# Mutating an antibody Fv against leucine-responsive regulatory protein

The target is leucine-responsive regulatory protein from Gammaproteobacteria.

Target sequence (residues unprefixed): MELSERVGLSPSATLRRVQDLERKGVIKGYRAVLDNQQMGVGFVAYVSIGLASHSKHAQLGFEEHVRFVDQVVECHNITGSNEYLLRVETQDLAAYKAFHADVLGECEHVKAITTMVVMDTPKDER

Starting Fv (heavy chain H:, light chain L:, each numbered sequentially): VH: EVQLLESGGGLVQPGGSLRLSCAASGFTFFVYAMSWVRQAPGKGLEWVSAITSLSRRIYYADSVKGRFTISRDNSKNTLYLQMNSLRAEDTAVYYCAKRGYHKRGLSFWGQGTLVTVSS VL: DIQMTQSPSSLSASVGDRVTITCRASQSVLNFFNWYQQKPGKAPKLLIYAGDKLESGVPSRFSGSGSGTDFTLTISSLQPEDFATYYCQQNISLQLTFGQGTKVEIK

Co-folded model of the target and the binder:
């Protein structure tokens, strides 16, 4: 129980504290932090999406369009001139080109696409 | 020239197992969700299972949950359905189908493969 | 679980007739709704998507209407090649459901 040593509690007391945070909803869940290279992710981009309409129909249509596309690992509704910011992860540039053409290019609500390729991630503390 | 070619159907006894394959070509397989849909003789369409583009989410109809396993190998452009503990009511033509974009649902279907479960 | 109730289960019509098929969802599916055509011995084929949009290559005599829970497929002038079974389907999630089908027969 490495956590118990860091917080100065016994293992059983640490477990009870963690369970209490889960009951309160402070801890919503757990996930692993994965190495992109070992997972075969060689291309990462943030993609800014402008919709042709600000209607709720267009927003819901876009959100549903990307909901089941695993290459889209984050989808944020943002302020500014565009409506969404995606984080897209693919194996390589060729896979991104296919994603861009078939997923983004085929979405009826999308007016503007700006791809910002991630060159490096010097800080990532999420 | 999208093609979806199912294989692996046949006659199997109740309680048996069978693995269906669906070879995909003519489209970028790894960005599409895929489904299996079945049709019992003389009956309507029944959705069986679905899998997202990188297999991060998988769904089953209640009638097959715990017995069937959907999977995909994106390097081989192939969708699979492992069917275990087969029952007579699983007798059907099994279709492989591609989910389309722009709310198209199942935009392309294979020709199906027949699974017959009888003693 | 979203149930799709299709009506009628079968109909007979003559070439040139206007044919109307209805489908009701047990809860709103917005416009995440499709119609499929299946000819005997063939796989289903997408006909109408998003409630009212024709898939590429589908003749203009086919039209779809409705949103939410009530949807209609109309064939304005029935042709011999339209003899088939038609299915409605919701696609608001990957857990899809189909109507029971409507068989259209030539009188």
């Amino acid at each position: 129980m490495e956590l118990s040593e860091r917080v100065g509690l016994s293992p059983s007391a640490t477990l009870r504290r963690v369970q209490d945070l889960e009951r309160k909803g402070v801890i919503k869940g757990y996930r692993a932090v994965l190495d992109n290279q070992q997972m075969g992710v060689g291309f990462v981009a943030y993609v800014s999406i402008g919709l042709a309409s600000h209607s709720k129909h267009a927003q819901l249509g876009f959100e549903e369009h990307v909901r089941f596309v695993d290459q889209v690992v984050e989808c944020h509704n943002i302020t500014g001139s565009n409506e969404y910011l995606l984080r897209v992860e693919t194996q390589d540039l060729a896979a991104y080109k296919a994603f861009h053409a078939d997923v983004l290019g085929e979405c009826e609500h999308v007016k503007a696409i700006t791809t910002m390729v991630v060159m490096d991630t010097p800080k990532d503390e999420r | 020239e999208v093609q979806l070619l199912e294989s692996g159907g046949g006659l199997v006894q109740p309680g048996g197992s069978l693995r269906l394959s669906c070879a995909a070509s003519g489209f970028t397989f790894f960005v599409y969700a895929m489904s299996w849909v079945r049709q019992a003789p003389g009956k309507g369409l029944e959705w069986v299972s679905a899998i997202t583009s990188l297999s991060r989410r998988i769904y089953y109809a209640d009638s097959v949950k715990g017995r069937f396993t959907i999977s995909r190998d994106n390097s081989k452009n192939t969708l699979y359905l492992q069917m275990n503990s087969l029952r007579a009511e699983d007798t059907a033509v099994y279709y492989c189908a591609k989910r389309g974009y722009h709310k198209r649902g199942l935009s392309f279907w294979g020709q199906g493969t027949l699974v017959t479960v009888s003693s | 679980d979203i149930q799709m109730t299709q009506s009628p289960s079968s109909l007979s019509a003559s070439v040139g007739d206007r044919v109307t098929i209805t489908c009701r969802a047990s809860q709103s599916v917005l416009n995440f709704f499709n119609w499929y055509q299946q000819k005997p011995g063939k796989a289903p084929k997408l006909l109408i998507y998003a409630g009212d949009k024709l898939e590429s290559g589908v003749p203009s005599r086919f039209s779809g209407s409705g949103s939410g829970t009530d949807f209609t497929l109309t064939i304005s002038s029935l042709q011999p090649e339209d003899f088939a079974t038609y299915y409605c389907q919701q696609n608001i999630s990957l857990q899809l459901t189909f109507g029971q089908g409507t068989k259209v027969e030539i009188k």

All structures and binding outcomes here are computed predictions, not measurements.

## Variant 1: H:S53V, H:R56I and L:S93Y

In CDR-H2, H:Ser53 hydrogen-bonds to Asp70 and Gln71 in a target loop, while H:Arg56 bonds to and rests against Asp70. In CDR-L3, L:Ser93 grazes Phe68. Is this variant an improvement or a regression?

Result: A large predicted regression, so the starting design remains the reference. No reliable binding pose emerges. Losing polar side chains near Asp70 may matter, but the mutations cannot be judged separately.

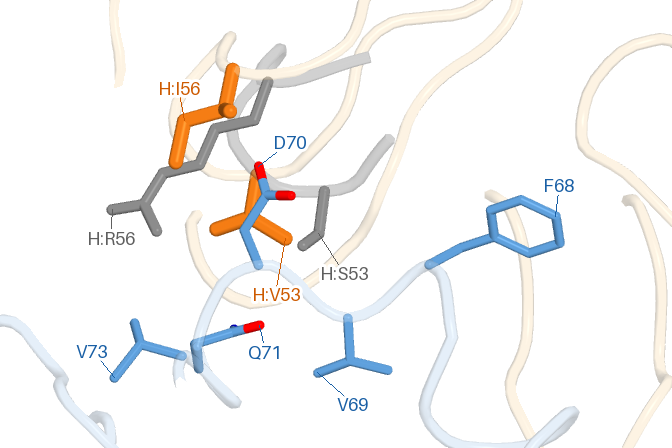
H:S53V and H:R56I near Asp70 and Gln71, with old side chains gray, new ones orange and target residues blue. In every panel, a dashed line is a polar contact in that particular model; the text counts only contacts that most of the models share.

## Variant 2: H:Y101L

H:Tyr101 in CDR-H3 lies against His65, Val69 and Val103. Would leucine be a step backward?

Result: No, a predicted step forward, and this becomes the reference. H:Leu101 keeps only the His65 contact, and H:Thr28 leaves Ala98. However, H:His102 now meets His65, and the H:Lys103 backbone bonds to Glu64. A smaller hydrophobic side chain may let the loop settle against that helix.

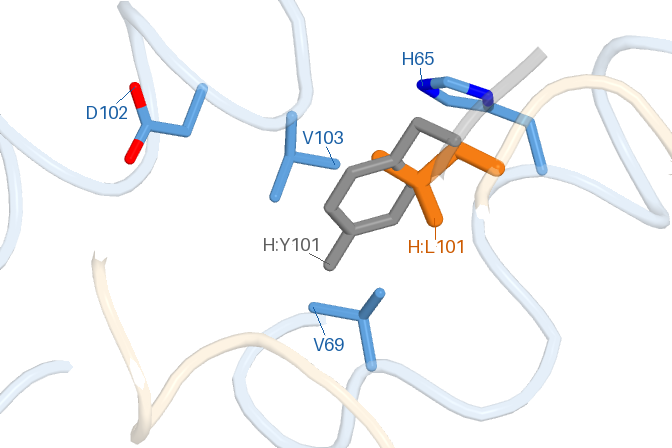
H:Y101L beside His65, Val69 and Val103.

## Variant 3: H:F30I

H:Phe30 in CDR-H1 touches Ala95 and Ala98, and its backbone hydrogen-bonds to Gln71. Isoleucine here: keep or toss?

Result: Toss; predicted binding worsens. H:Ile30 retains the backbone bond but loses both alanines, and CDR-H3 loses backbone bonds to Glu64 and His65. The shorter, branched side chain probably cannot reach the helix surface that the ring covers.

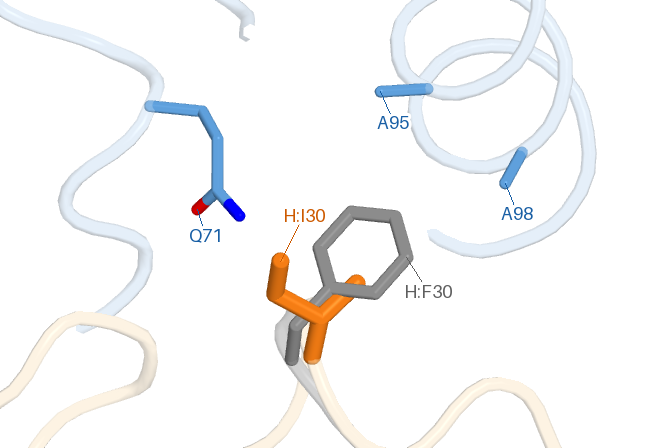
H:F30I with Gln71, Ala95 and Ala98.

## Variant 4: H:V31L, H:S53G and H:R56K

H:Val31 in CDR-H1 contacts Phe99 and Val103. H:Ser53 hydrogen-bonds to Phe68, Asp70 and Gln71, and H:Arg56 holds Asp70. Is this variant worth synthesizing for tighter binding?

Result: Likely yes; predicted binding improves, and all three mutations join the reference. H:Leu31 spans Gln71, Ala98, Phe99 and Asp102, H:Gly53 only brushes Asp70, and H:Lys56 preserves arginine's contacts. H:Tyr32 replaces H:Thr28 in bonding to Asp102, while H:Thr52 and H:Arg99 leave Phe68. Leucine's longer reach could help, though no mutation is tested alone.

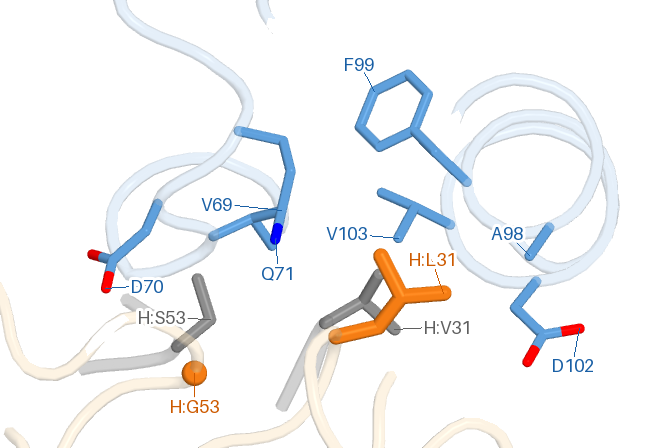
H:V31L and H:S53G among Asp70, Gln71, Phe99 and Asp102.

## Variant 5: H:G53L

H:Gly53 makes only glancing contact with Asp70. Does leucine bring an improvement or a regression?

Result: A severe predicted regression, with no dependable pose. There is probably too little room for a bulky side chain where CDR-H2 meets the target loop, which would also fit the earlier valine variant.

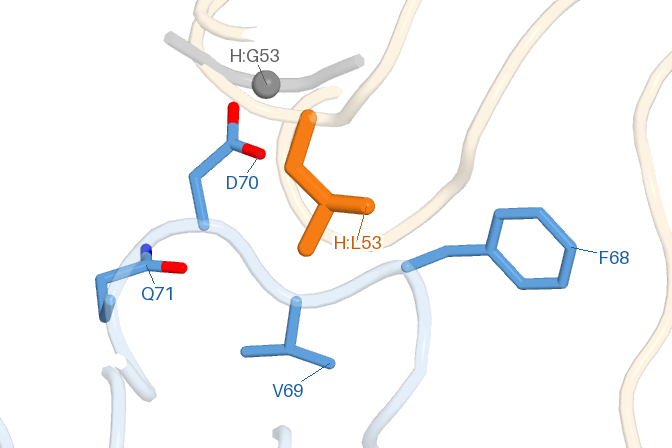
H:G53L next to Phe68, Val69, Asp70 and Gln71.

## Variant 6: H:S55F

H:Ser55 in CDR-H2 hydrogen-bonds to Asp70 through its backbone. Would phenylalanine set the binder back?

Result: Yes, predicted binding worsens sharply, and the Fv cannot be placed with confidence. A large nonpolar ring may disturb the backbone arrangement around the charged Asp70.

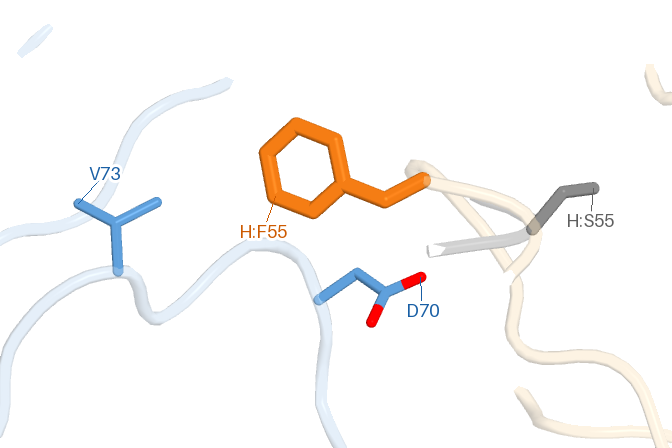
H:S55F laid onto the reference pose, near Asp70 and Val73.

## Variant 7: H:H102G

H:His102 in CDR-H3 rests on Glu106 and Cys107 and hydrogen-bonds to their backbone. Keep or toss a glycine here?

Result: Keep; modelled binding improves, making this the reference. H:Gly102 merely skims Glu64 and His65, but H:Arg99 regains Phe68 and H:Lys103 forms a salt bridge with Glu64. The Asp102 bond returns from H:Tyr32 to H:Thr28. Removing the ring may let neighboring residues fit better, outweighing its own contacts.

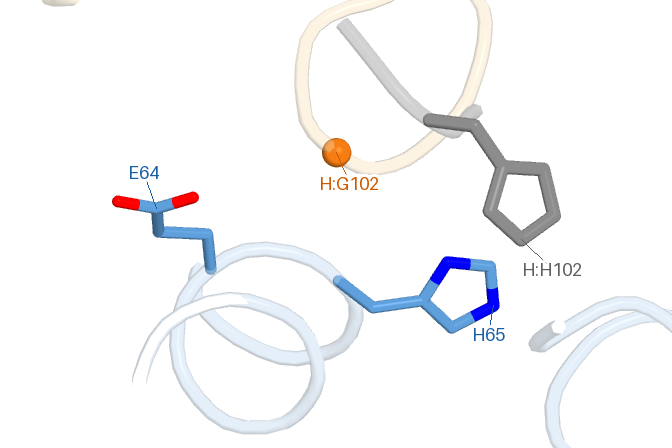
H:H102G near Glu64 and His65, with the old binder laid onto the new pose.

## Variant 8: H:F30L, H:K56G and H:L101T

H:Phe30 contacts Gln71 and Ala95, H:Lys56 bonds to Asp70, and H:Leu101 sits against His65 and Val103. Is this combination worth making for tighter binding?

Result: No, it is predicted to bind far worse and has no trustworthy pose. Trimming side chains in all three heavy-chain CDRs may remove too much support, but each mutation's share is unknown.

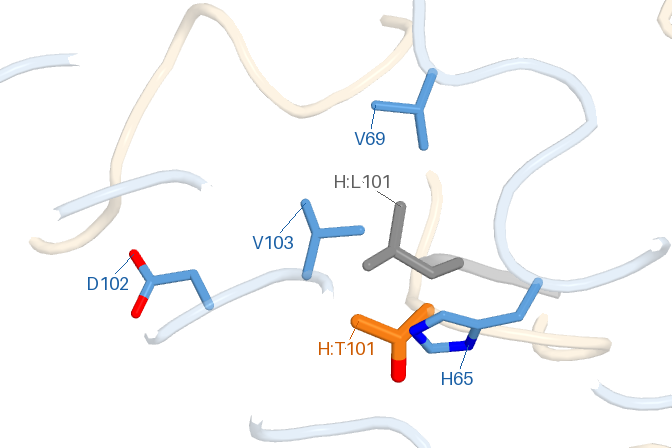
H:L101T laid onto the reference pose, beside His65 and Val103.

## Variant 9: H:A33P

H:Ala33 in CDR-H1 has no consistent target contact. Is proline an improvement or a regression?

Result: Neither; predicted binding is on par, and the reference keeps alanine. H:Pro33 grazes Phe68 and H:Leu101 picks up Val69, gains that seem too minor to matter.

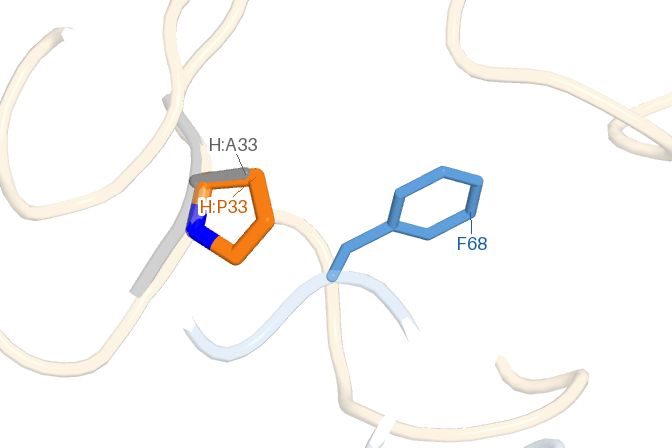
H:A33P beside Phe68.

## Variant 10: L:S93G

L:Ser93 lightly brushes Phe68. Would glycine be a step backward?

Result: No, the prediction is more like standing still, and the reference stays. L:Gly93 skims Arg67 and Phe68. The salt bridge from H:Lys103 to Glu64 disappears without evident cost, suggesting it is dispensable.

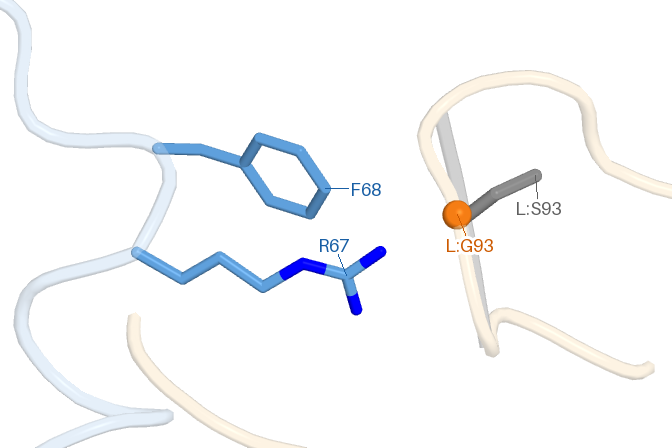
L:S93G near Arg67 and Phe68.

## Variant 11: H:G102Y

H:Gly102 hardly engages Glu64 and His65. Tyrosine in its place: keep or toss?

Result: Toss; computed binding weakens. H:Tyr102 lies against His65, Glu108 and His109, hydrogen-bonding with both histidines. Meanwhile H:Leu31 loses Val103, the Glu64 salt bridge breaks, and the Asp102 bond passes from H:Thr28 to H:Tyr32. As with histidine, a ring here appears to gain local contacts at the expense of the wider fit.

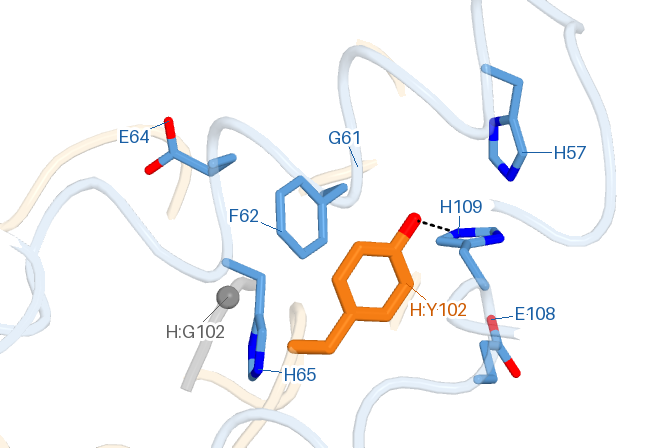
H:G102Y among Glu64, His65, Glu108 and His109.

## Variant 12: H:R104K, L:F32Y and L:S93G

H:Arg104 in CDR-H3 makes no lasting target contact, L:Phe32 in CDR-L1 leans on Glu64, and L:Ser93 grazes Phe68. Does this variant merit synthesis for tighter binding?

Result: Probably not; predicted binding looks unchanged, so nothing carries forward. L:Tyr32 adds a hydrogen bond to Glu64, L:Gly93 brushes Arg67 and Phe68, and H:Lys104 remains unengaged. The changes may be too conservative or peripheral to register.

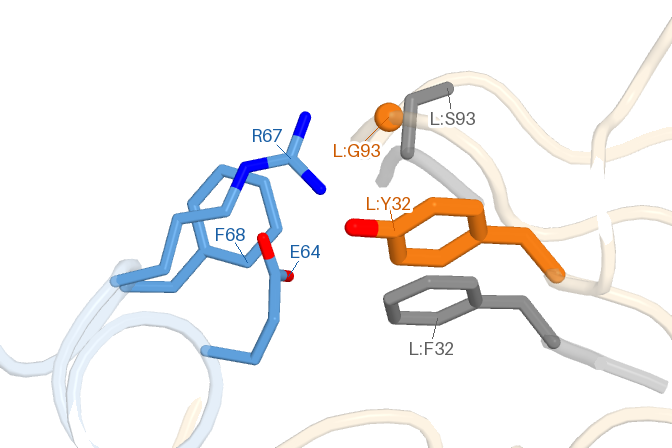
L:F32Y and L:S93G with Glu64, Arg67 and Phe68.

## Variant 13: L:F32Y

L:Phe32 rests against Glu64. Is tyrosine alone an improvement or a regression?

Result: Neither; modelled binding is comparable, and the reference stands. The ring stays on Glu64 and gains a hydrogen bond to it, which may simply replace bonds both groups would otherwise make with water.

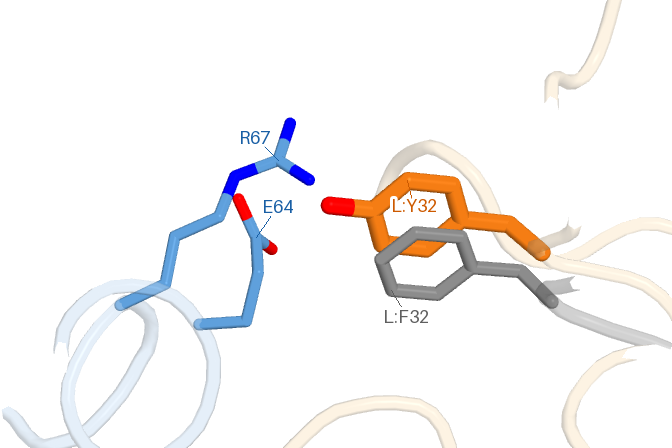
L:F32Y beside Glu64 and Arg67.

## Variant 14: H:Y32N, H:S55N and H:R99D

H:Tyr32 in CDR-H1 grazes Asp102, H:Ser55 now only skims Asp70, and H:Arg99 in CDR-H3 lies against Phe68. Would these mutations be a step backward?

Result: Yes, predicted binding worsens. H:Asn32 and H:Asp99 make no stable target contact, while H:Asn55 still brushes Asp70. Losing arginine's long side chain against the Phe68 ring is a plausible cause, though it is not isolated.

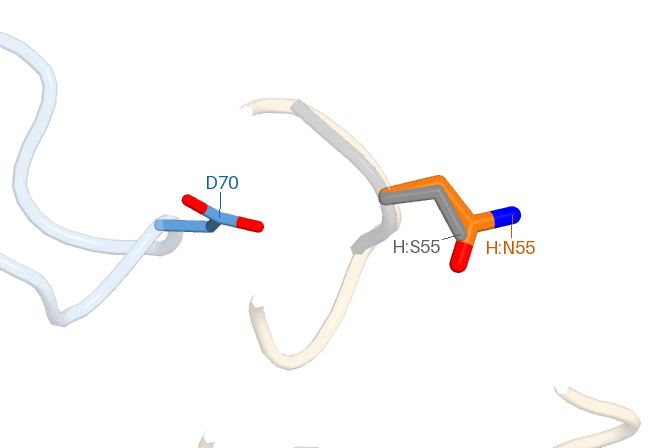
H:S55N next to Asp70.

## The best design and what the target favors

Variant 7 is the best overall and is predicted to bind far better than the start. It carries H:V31L, H:S53G, H:R56K, H:Y101L and H:H102G.

Final sequence: VH: EVQLLESGGGLVQPGGSLRLSCAASGFTFFLYAMSWVRQAPGKGLEWVSAITGLSKRIYYADSVKGRFTISRDNSKNTLYLQMNSLRAEDTAVYYCAKRGLGKRGLSFWGQGTLVTVSS VL: DIQMTQSPSSLSASVGDRVTITCRASQSVLNFFNWYQQKPGKAPKLLIYAGDKLESGVPSRFSGSGSGTDFTLTISSLQPEDFATYYCQQNISLQLTFGQGTKVEIK

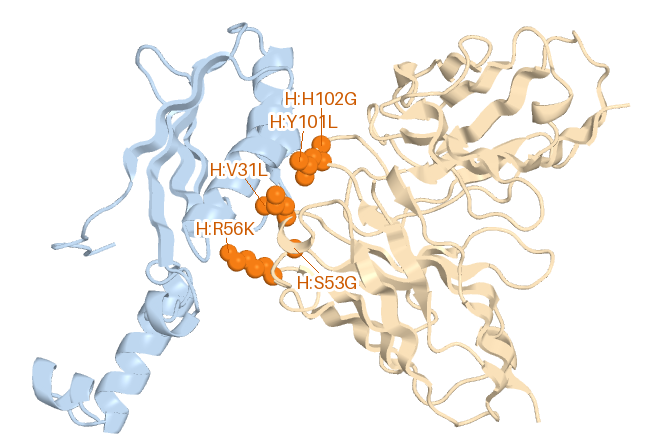
The final complex, with the target pale blue, the binder pale orange and side chains that differ from the start as orange spheres.

The predictions favor a polar grip on the target loop. H:Thr52, H:Leu54 and H:Lys56 hydrogen-bond to Asp70, partly through backbone, while H:Arg99 and L:Leu94 cover Phe68.

On the helices they favor hydrophobic side chains of the right size: an aromatic ring at H:30 against Ala95, leucine at H:31 around Phe99, and leucine at H:101 against His65 and Val103. Glu64 is met by H:Lys103 and by either phenylalanine or tyrosine at L:32.

They also favor small residues at H:53 and H:55, and glycine at H:102. Avoid bulk at these positions and shortening H:Phe30, and do not assume that an added contact improves predicted binding.